Biochemist: A loop cysteine is the signature residue of this site on the target, a 2Fe-2S ferredoxin from Cytophagales.

The target sequence is: MPTVVIANLQSKSIHCEDKRESLLDILLSATDWMHACGAKGRCTTCKAKILSGMENLTPRTRPEEQYAKLNKLREDERLTCQTIPIGDVTIEVPKETQLPHLTYSK

The starting minibinder, 90 residues long, is: SRRMKLKLARKVANYLARYAYSNLPGASPRTRRLLRRAQRIVRRILRTRDFREIARLLREANRVFREAGLRGYPVMKKMMEYMIRVLEAN

Predicted complex (target, then binder):
């Protein structure tokens, strides 16, 4: 059962239970994660910086590859709606998608 | 300070613009109409420095986005309500 840690939200830890869920759905169970396009891979607002555990995420999708070509998704970033964690990951909310009403650590 | 509040309001408006824009592809005619109305409201927020007018426009945008019924609205609602409280605080 993967655990998702969000380093810059006071190291909030979310334990993924018995289902294979997208990283975004796991995050939404416990956070206000941005997803302006509604998890359709048509924006980058759901992106996360992967600090550790990239090997534990399902491979990049075609939308992610497209955004990478446009320099809108860095090599250490994933669209959380486009990937499923199969093991532990530690992530950050990138600065450009940090919501103004939340307080971020570090 | 007044300058910092305006910067924050513009950041919120930019998030709302991305929210409206990102949901136009494949939208029904009704939803597209609502999103274009929201875009007009957001453009007005970006052009004014009057706190009472910005708060009024955010309330109007909130009603339009609520009616549009898009995924992600609960997060955007919290953001808009936060900004209104900041603008109306003394």
């Amino acid at each position: 059962m993967p655990t998702v840690v969000i380093a810059n939200l006071q190291s909030k830890s979310i334990h993924c239970e018995d289902k294979r869920e997208s990283l975004l759905d796991i995050l939404l169970s416990a956070t206000d994660w941005m997803h302006a396009c509604g998890a359709k891979g048509r924006c980058t607002t759901c992106k996360a910086k992967i600090l550790s555990g990239m090997e534990n995420l399902t491979p990049r999708t075609r939308p992610e590859e497209q955004y990478a070509k446009l320099n809108k998704l860095r090599e250490d970033e994933r669209l959380t709606c486009q990937t499923i964690p199969i093991g532990d990951v530690t992530i950050e909310v990138p600065k450009e998608t940090q919501l103004p009403h939340l307080t971020y650590s570090k | 300070s007044r300058r910092m509040k305006l910067k924050l309001a513009r950041k919120v408006a930019n998030y709302l613009a991305r929210y409206a824009y990102s949901n136009l592809p494949g939208a029904s005619p009704r939803t597209r109409r609502l999103l274009r109305r929201a875009q007009r409201i957001v453009r007005r927020i970006l052009r004014t420095r009057d706190f009472r007018e910005i708060a009024r426009l955010l309330r109007e945008a909130n009603r339009v986005f609520r009616e549009a019924g898009l995924r992600g609205y609960p997060v955007m609602k919290k953001m808009m309500e936060y900004m209104i409280r900041v603008l109306e605080a003394n």

How should I read the comparisons?

Structural biologist: Every structure and outcome is a computed view of the interface, not a measurement. Each mutant is made from the best design so far and compared with it.

Biochemist: Would a binder with P to E at position 25, R to L at 71 and K to L at 78 be preferred over the start?

Structural biologist: No, the start is predicted to bind better. Its P25 touches target R42, while its R71 and K78 form salt bridges with target D25 and D32. Leucine cannot pair with either acid, a plausible cost, but the mutant has no reliable placement to check.

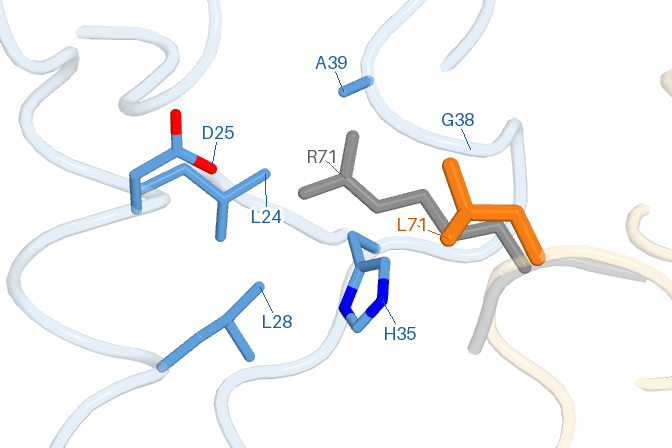
R to L at position 71, with the old side chain gray, the new one orange and target residues including D25, H35 and G38 blue. Here and below, any dashes link polar atoms that lie close in one sampled model; the discussion ignores those that don't recur across predictions.

Biochemist: What's the likely effect of V to I at position 75, K to M at 78 and M to Q at 79?

Structural biologist: A large predicted loss in binding. These residues of the binder's fourth helix normally cover target D32, L99, P100 and H101. The new arrangement is uncertain, but removing a charge and making a nonpolar contact polar could both hurt.

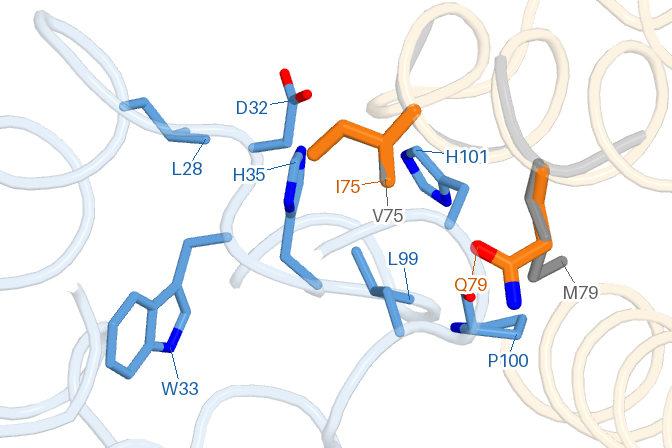
V to I at position 75 and M to Q at 79, overlaid on the earlier pose near target D32, L99 and P100.

Biochemist: Do S to M at position 22 and R to Y at 71 improve recognition?

Structural biologist: No, predicted recognition worsens. Binder S22 lies against target A36 and C37, and where methionine would sit is unresolved. Tyrosine cannot keep the salt bridge to target D25, which may contribute.

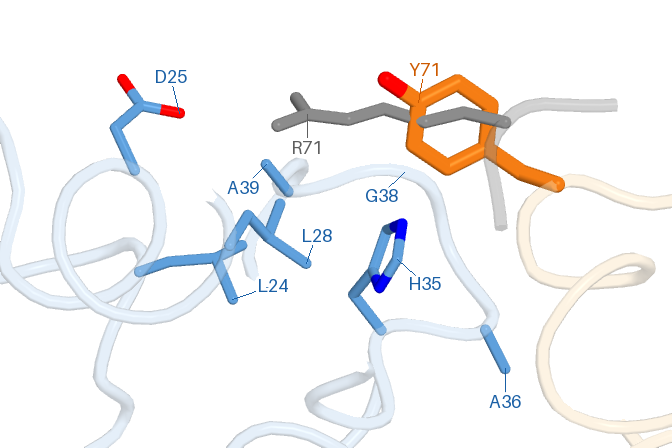
R to Y at position 71, near target D25, H35 and G38.

Biochemist: Would S to Y at position 22 alone be preferred?

Structural biologist: Yes, it is predicted to bind far better, and becomes the best design so far. From the binder's first helix, tyrosine keeps the contacts with target A36 and C37 and also reaches R42 and C43. Its broad ring probably covers loop surface that serine is too small to span.

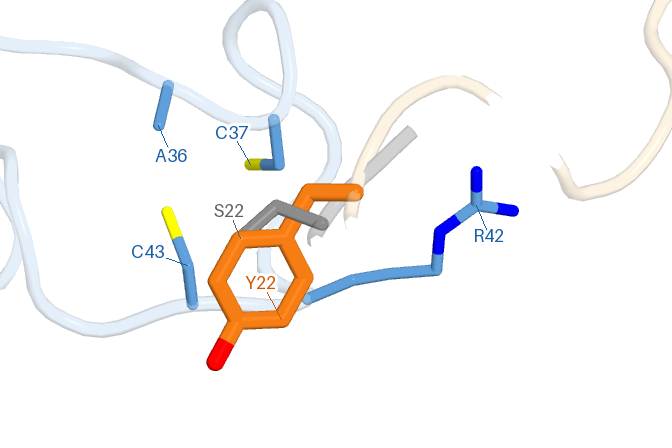
S to Y at position 22, near target A36, C37, R42 and C43.

Biochemist: What should I expect from K to V at position 11?

Structural biologist: A large loss in predicted binding. Binder K11 hydrogen-bonds to the target's Q98 backbone, whereas valine only grazes target L99. Binder Y15 also loses its bond to Q98, and both it and binder L8 leave target P100. The long lysine may help hold this whole loop against the first helix.

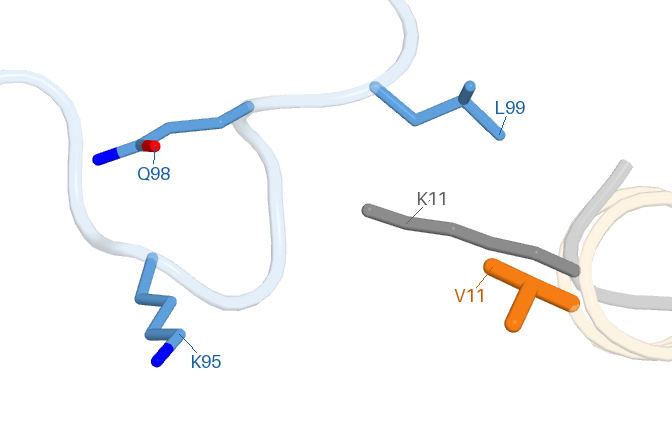
K to V at position 11, near target K95, Q98 and L99.

Biochemist: Does recognition improve with Y to W at position 22, R to K at 71 and Y to E at 82?

Structural biologist: No, modelled recognition worsens sharply. Tryptophan loses target A36, and lysine misses target D25 despite retaining a positive charge. Glutamate still touches target P100 and H101, but without a ring to lay against them. Any of the three could contribute.

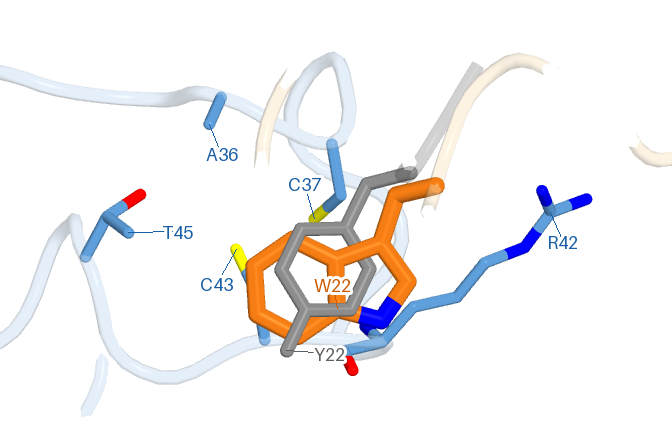
Y to W at position 22, near target A36, C37, R42 and C43.

Biochemist: Would Y to F at position 22 be preferred?

Structural biologist: No, predicted binding is about the same, so tyrosine stays. Phenylalanine keeps target A36, C37 and C43 but loses R42, and binder K11 loses its bond to target Q98. This suggests that the ring matters more than the hydroxyl, and that the K11 bond alone doesn't explain the valine result.

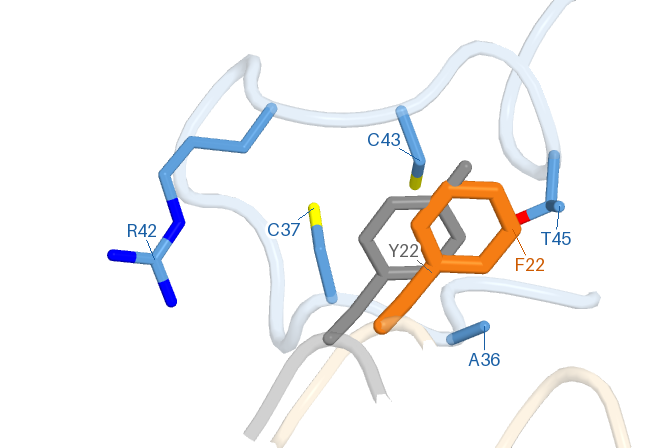
Y to F at position 22, near target A36, C37, R42 and C43.

Biochemist: What's the likely effect of Y to S at position 22 with V to H at 75?

Structural biologist: Much weaker predicted binding. Serine touches only target C37. Histidine gives up target L99, though it adds L28, H35 and a hydrogen bond to D32, and binder Y15 shifts toward target H35 and A36. The new contacts apparently cannot compensate for those lost.

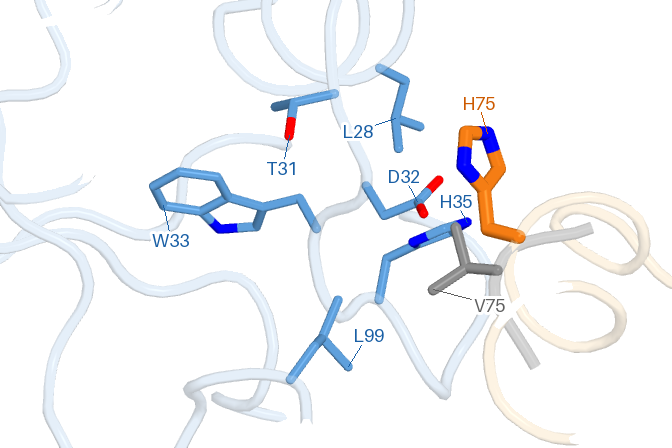
V to H at position 75, near target L28, D32, H35 and L99.

Biochemist: Do K to E at position 78, Y to E at 82 and N to D at 90 improve recognition?

Structural biologist: No, it is predicted to be far worse. Binder E78 loses the salt bridge to target D32 and may repel it. Binder E82 still meets target P100 and H101, while position 90 has no consistent contact before or after.

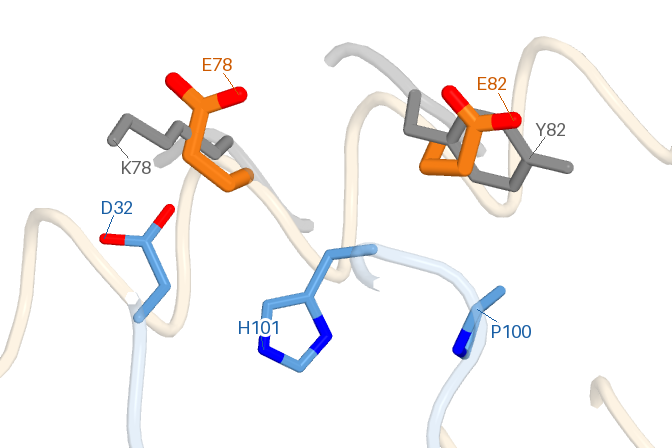
K to E at position 78 and Y to E at 82, near target D32, P100 and H101.

Biochemist: Would Y to T at position 19, N to D at 23 and Y to I at 82 be favored?

Structural biologist: No, the best design so far is expected to bind far better. Threonine scarcely reaches target A36, where the ring rested. Aspartate trades a hydrogen bond to that residue's backbone for a salt bridge with target K40, and isoleucine loses target P100.

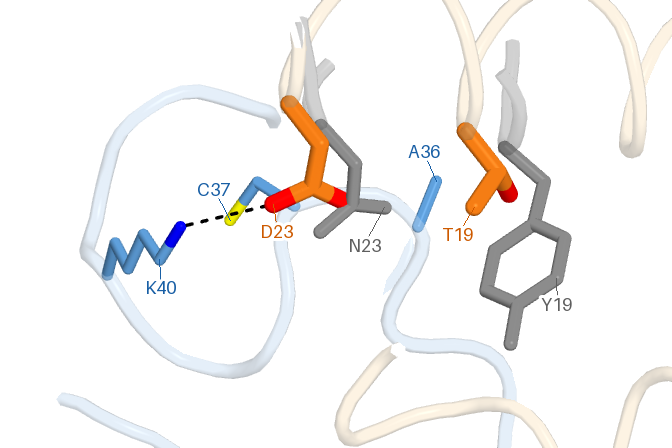
Y to T at position 19 and N to D at 23, near target A36, C37 and K40.

Biochemist: What follows from Y to A at position 22 with Y to D at 82?

Structural biologist: A large predicted loss, with no dependable bound arrangement. The rings covering target C37 and P100 both disappear, probably stripping packing from two separate patches.

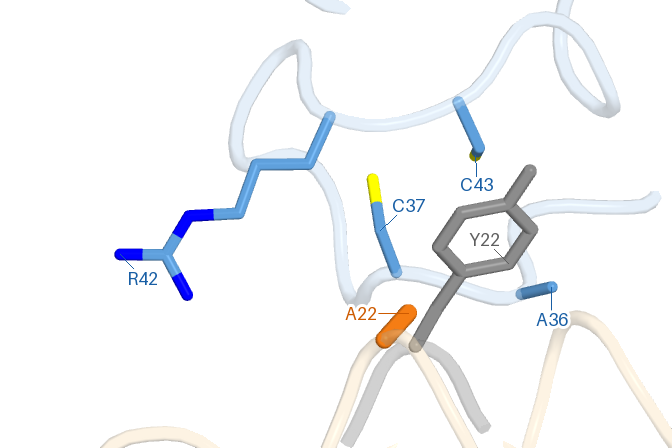
Y to A at position 22, near target A36, C37, R42 and C43.

Biochemist: Does Y to L at position 15 improve recognition?

Structural biologist: No, computed recognition falls steeply. Binder Y15 lies against target M34, T97, L99 and P100 and hydrogen-bonds to the backbone of E96 and Q98. Leucine keeps only L99, and other binder contacts rearrange. It seems too small to bridge the two target loops.

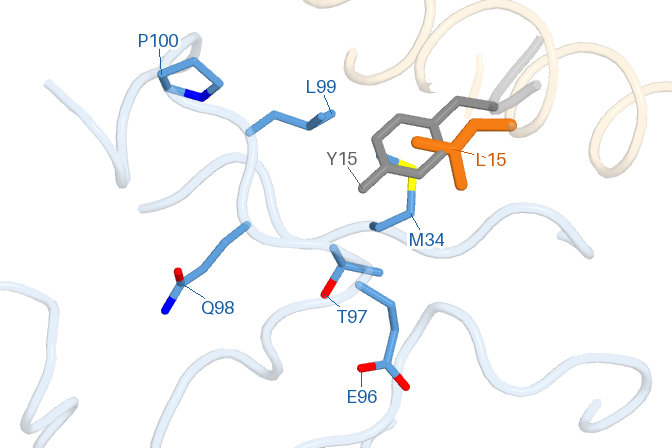
Y to L at position 15, near target M34 and E96 through P100.

Biochemist: Would Y to M at position 22 with R to S at 71 be preferred?

Structural biologist: No, predicted binding is far weaker. The mutant cannot be placed with confidence, but it lacks both the ring over the target's cysteines and the charge that pairs with target D25.

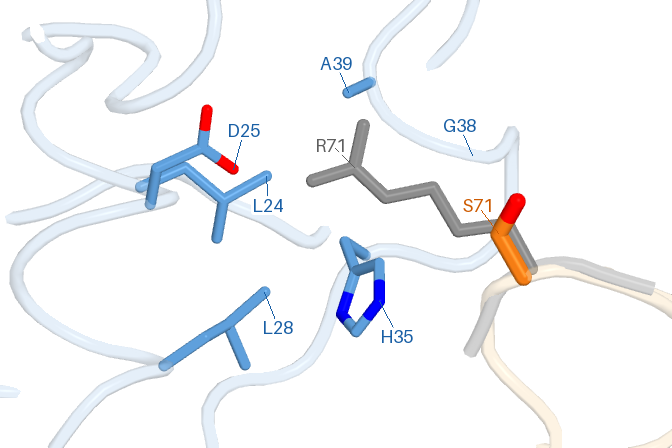
R to S at position 71, overlaid on the earlier pose near target D25 and G38.

Biochemist: What's the likely effect of P to E at position 25, V to I at 75 and K to R at 78?

Structural biologist: A large loss in modelled binding. Glutamate gains a salt bridge to target R42, and arginine keeps the one to target D32. Isoleucine loses target L99, and binder Y15 loses its bond to target E96. These contacts don't fully explain such a drop.

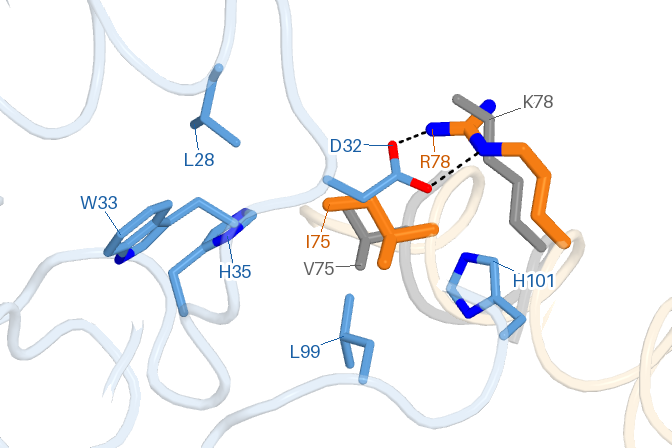
V to I at position 75 and K to R at 78, near target D32, L99 and H101.

Biochemist: Is recognition improved by Y to F at position 19, Y to Q at 22 and M to R at 79?

Structural biologist: No, it is predicted to worsen greatly, and the pose is uncertain. The original residues cover target A36, both site cysteines and P100. Losing the ring at 22 or putting a charge beside that proline could be costly.

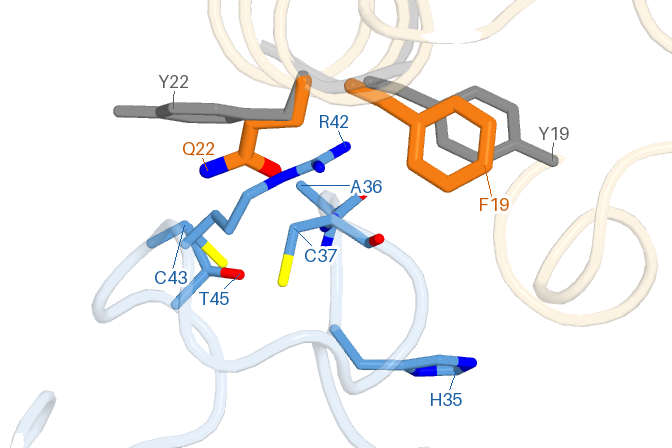
Y to F at position 19 and Y to Q at 22, overlaid on the earlier pose near target A36, C37 and C43.

Biochemist: Would R to Y at position 18, R to K at 71 and V to I at 75 be preferred?

Structural biologist: No, expected binding is far worse. Binder R18 only brushes target A36 and T45, whereas R71 pairs with target D25 and V75 fits against target D32 and L99. Even conservative replacements might disturb that fit, but without a trustworthy pose the cause stays open.

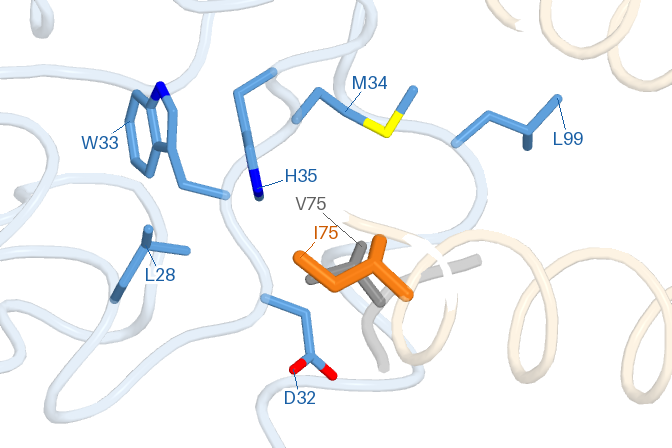
V to I at position 75, near target D32, M34 and L99.

Biochemist: What would G to L at position 72, M to K at 76 and M to S at 79 do?

Structural biologist: They bring a large predicted loss and no settled placement. The binder's methionines offer nonpolar surface to target M34 and P100, which lysine and serine would probably supply poorly. Leucine may also strain the binder's loop beside target H35.

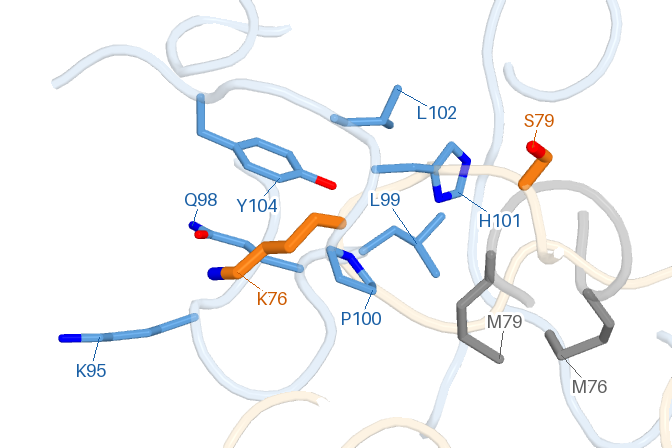
M to K at position 76 and M to S at 79, overlaid on the earlier pose near target L99, P100 and H101.

Biochemist: Do Y to W at position 15, Y to F at 22 and Y to M at 82 improve recognition?

Structural biologist: Yes, predicted recognition improves, and all three carry forward. Tryptophan keeps target M34 and T97 and adds T45, giving up L99, P100 and the backbone bonds. Phenylalanine still covers the target's cysteines, and methionine keeps target P100 and H101. The larger ring at 15 may help, but no mutant isolates it.

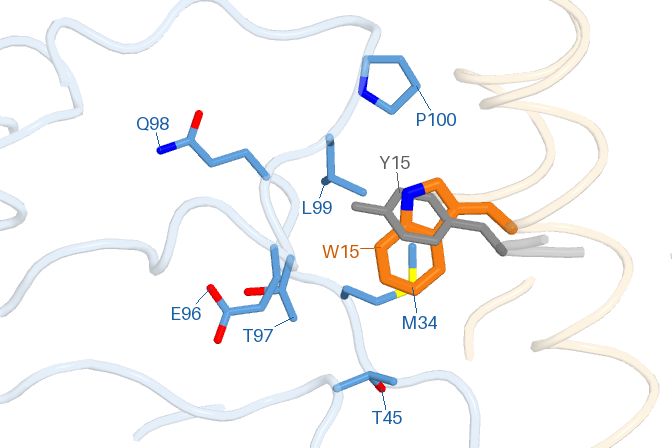
Y to W at position 15, near target M34, T45 and T97.

Biochemist: Would K to R at position 78 with M to Y at 82 be preferred over that design?

Structural biologist: Yes, it is predicted to bind better, and both are kept. Arginine retains the salt bridge to target D32, and the restored tyrosine meets target P100 and H101 as methionine did. Their partners are unchanged, so the contacts don't explain the gain.

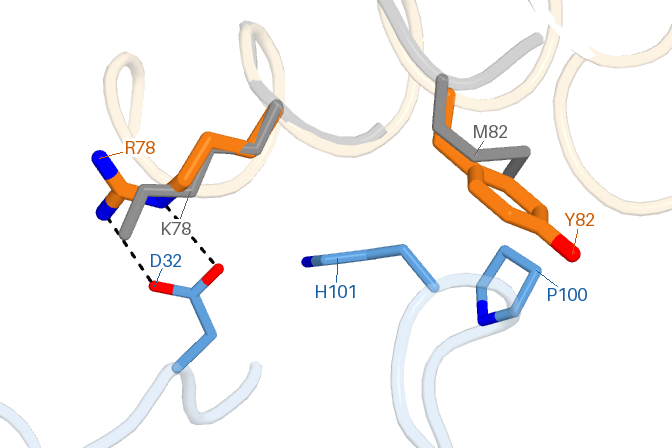
K to R at position 78 and M to Y at 82, near target D32, P100 and H101.

Biochemist: Which design comes out best overall?

Structural biologist: That one, which differs from the start by W15, F22 and R78. It has a confidently modelled interface and far better predicted binding than the start.

Its sequence is: SRRMKLKLARKVANWLARYAYFNLPGASPRTRRLLRRAQRIVRRILRTRDFREIARLLREANRVFREAGLRGYPVMKRMMEYMIRVLEAN

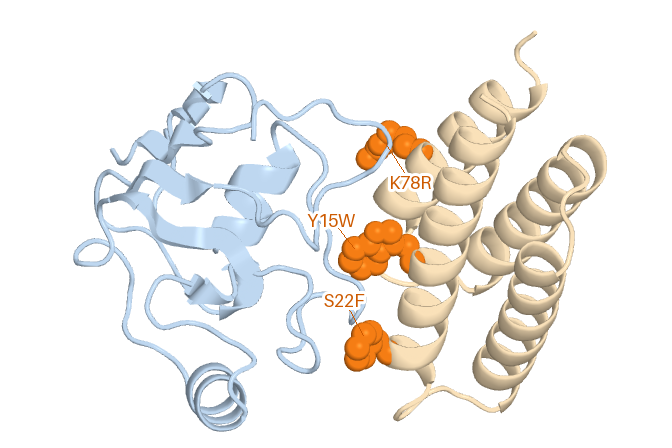
The final complex, with the target pale blue, the binder pale orange and side chains that differ from the start as orange spheres.

Biochemist: So what does this target want from a binder?

Structural biologist: The predictions favor aromatic rings on the first helix: tryptophan or tyrosine at 15 against target M34 and T97, and phenylalanine or tyrosine at 22 over target A36, C37 and C43. They also favor lysine over valine at 11.

The remaining evidence comes from combined replacements, so it is less certain. It favors binder Y19 and N23 at target A36, arginine at 71 for target D25, and arginine or lysine at 78 for target D32. Binder V75, M76, M79 and Y82 supply largely nonpolar packing against target M34 and L99 through H101.

The predictions disfavor small side chains at 15 or 22, losing the positive charges facing the aspartates, and acidic or strongly polar replacements on the fourth helix's packing face. Every mutant that replaces V75 or R71 fares worse, even with similar chemistry, though always alongside other changes.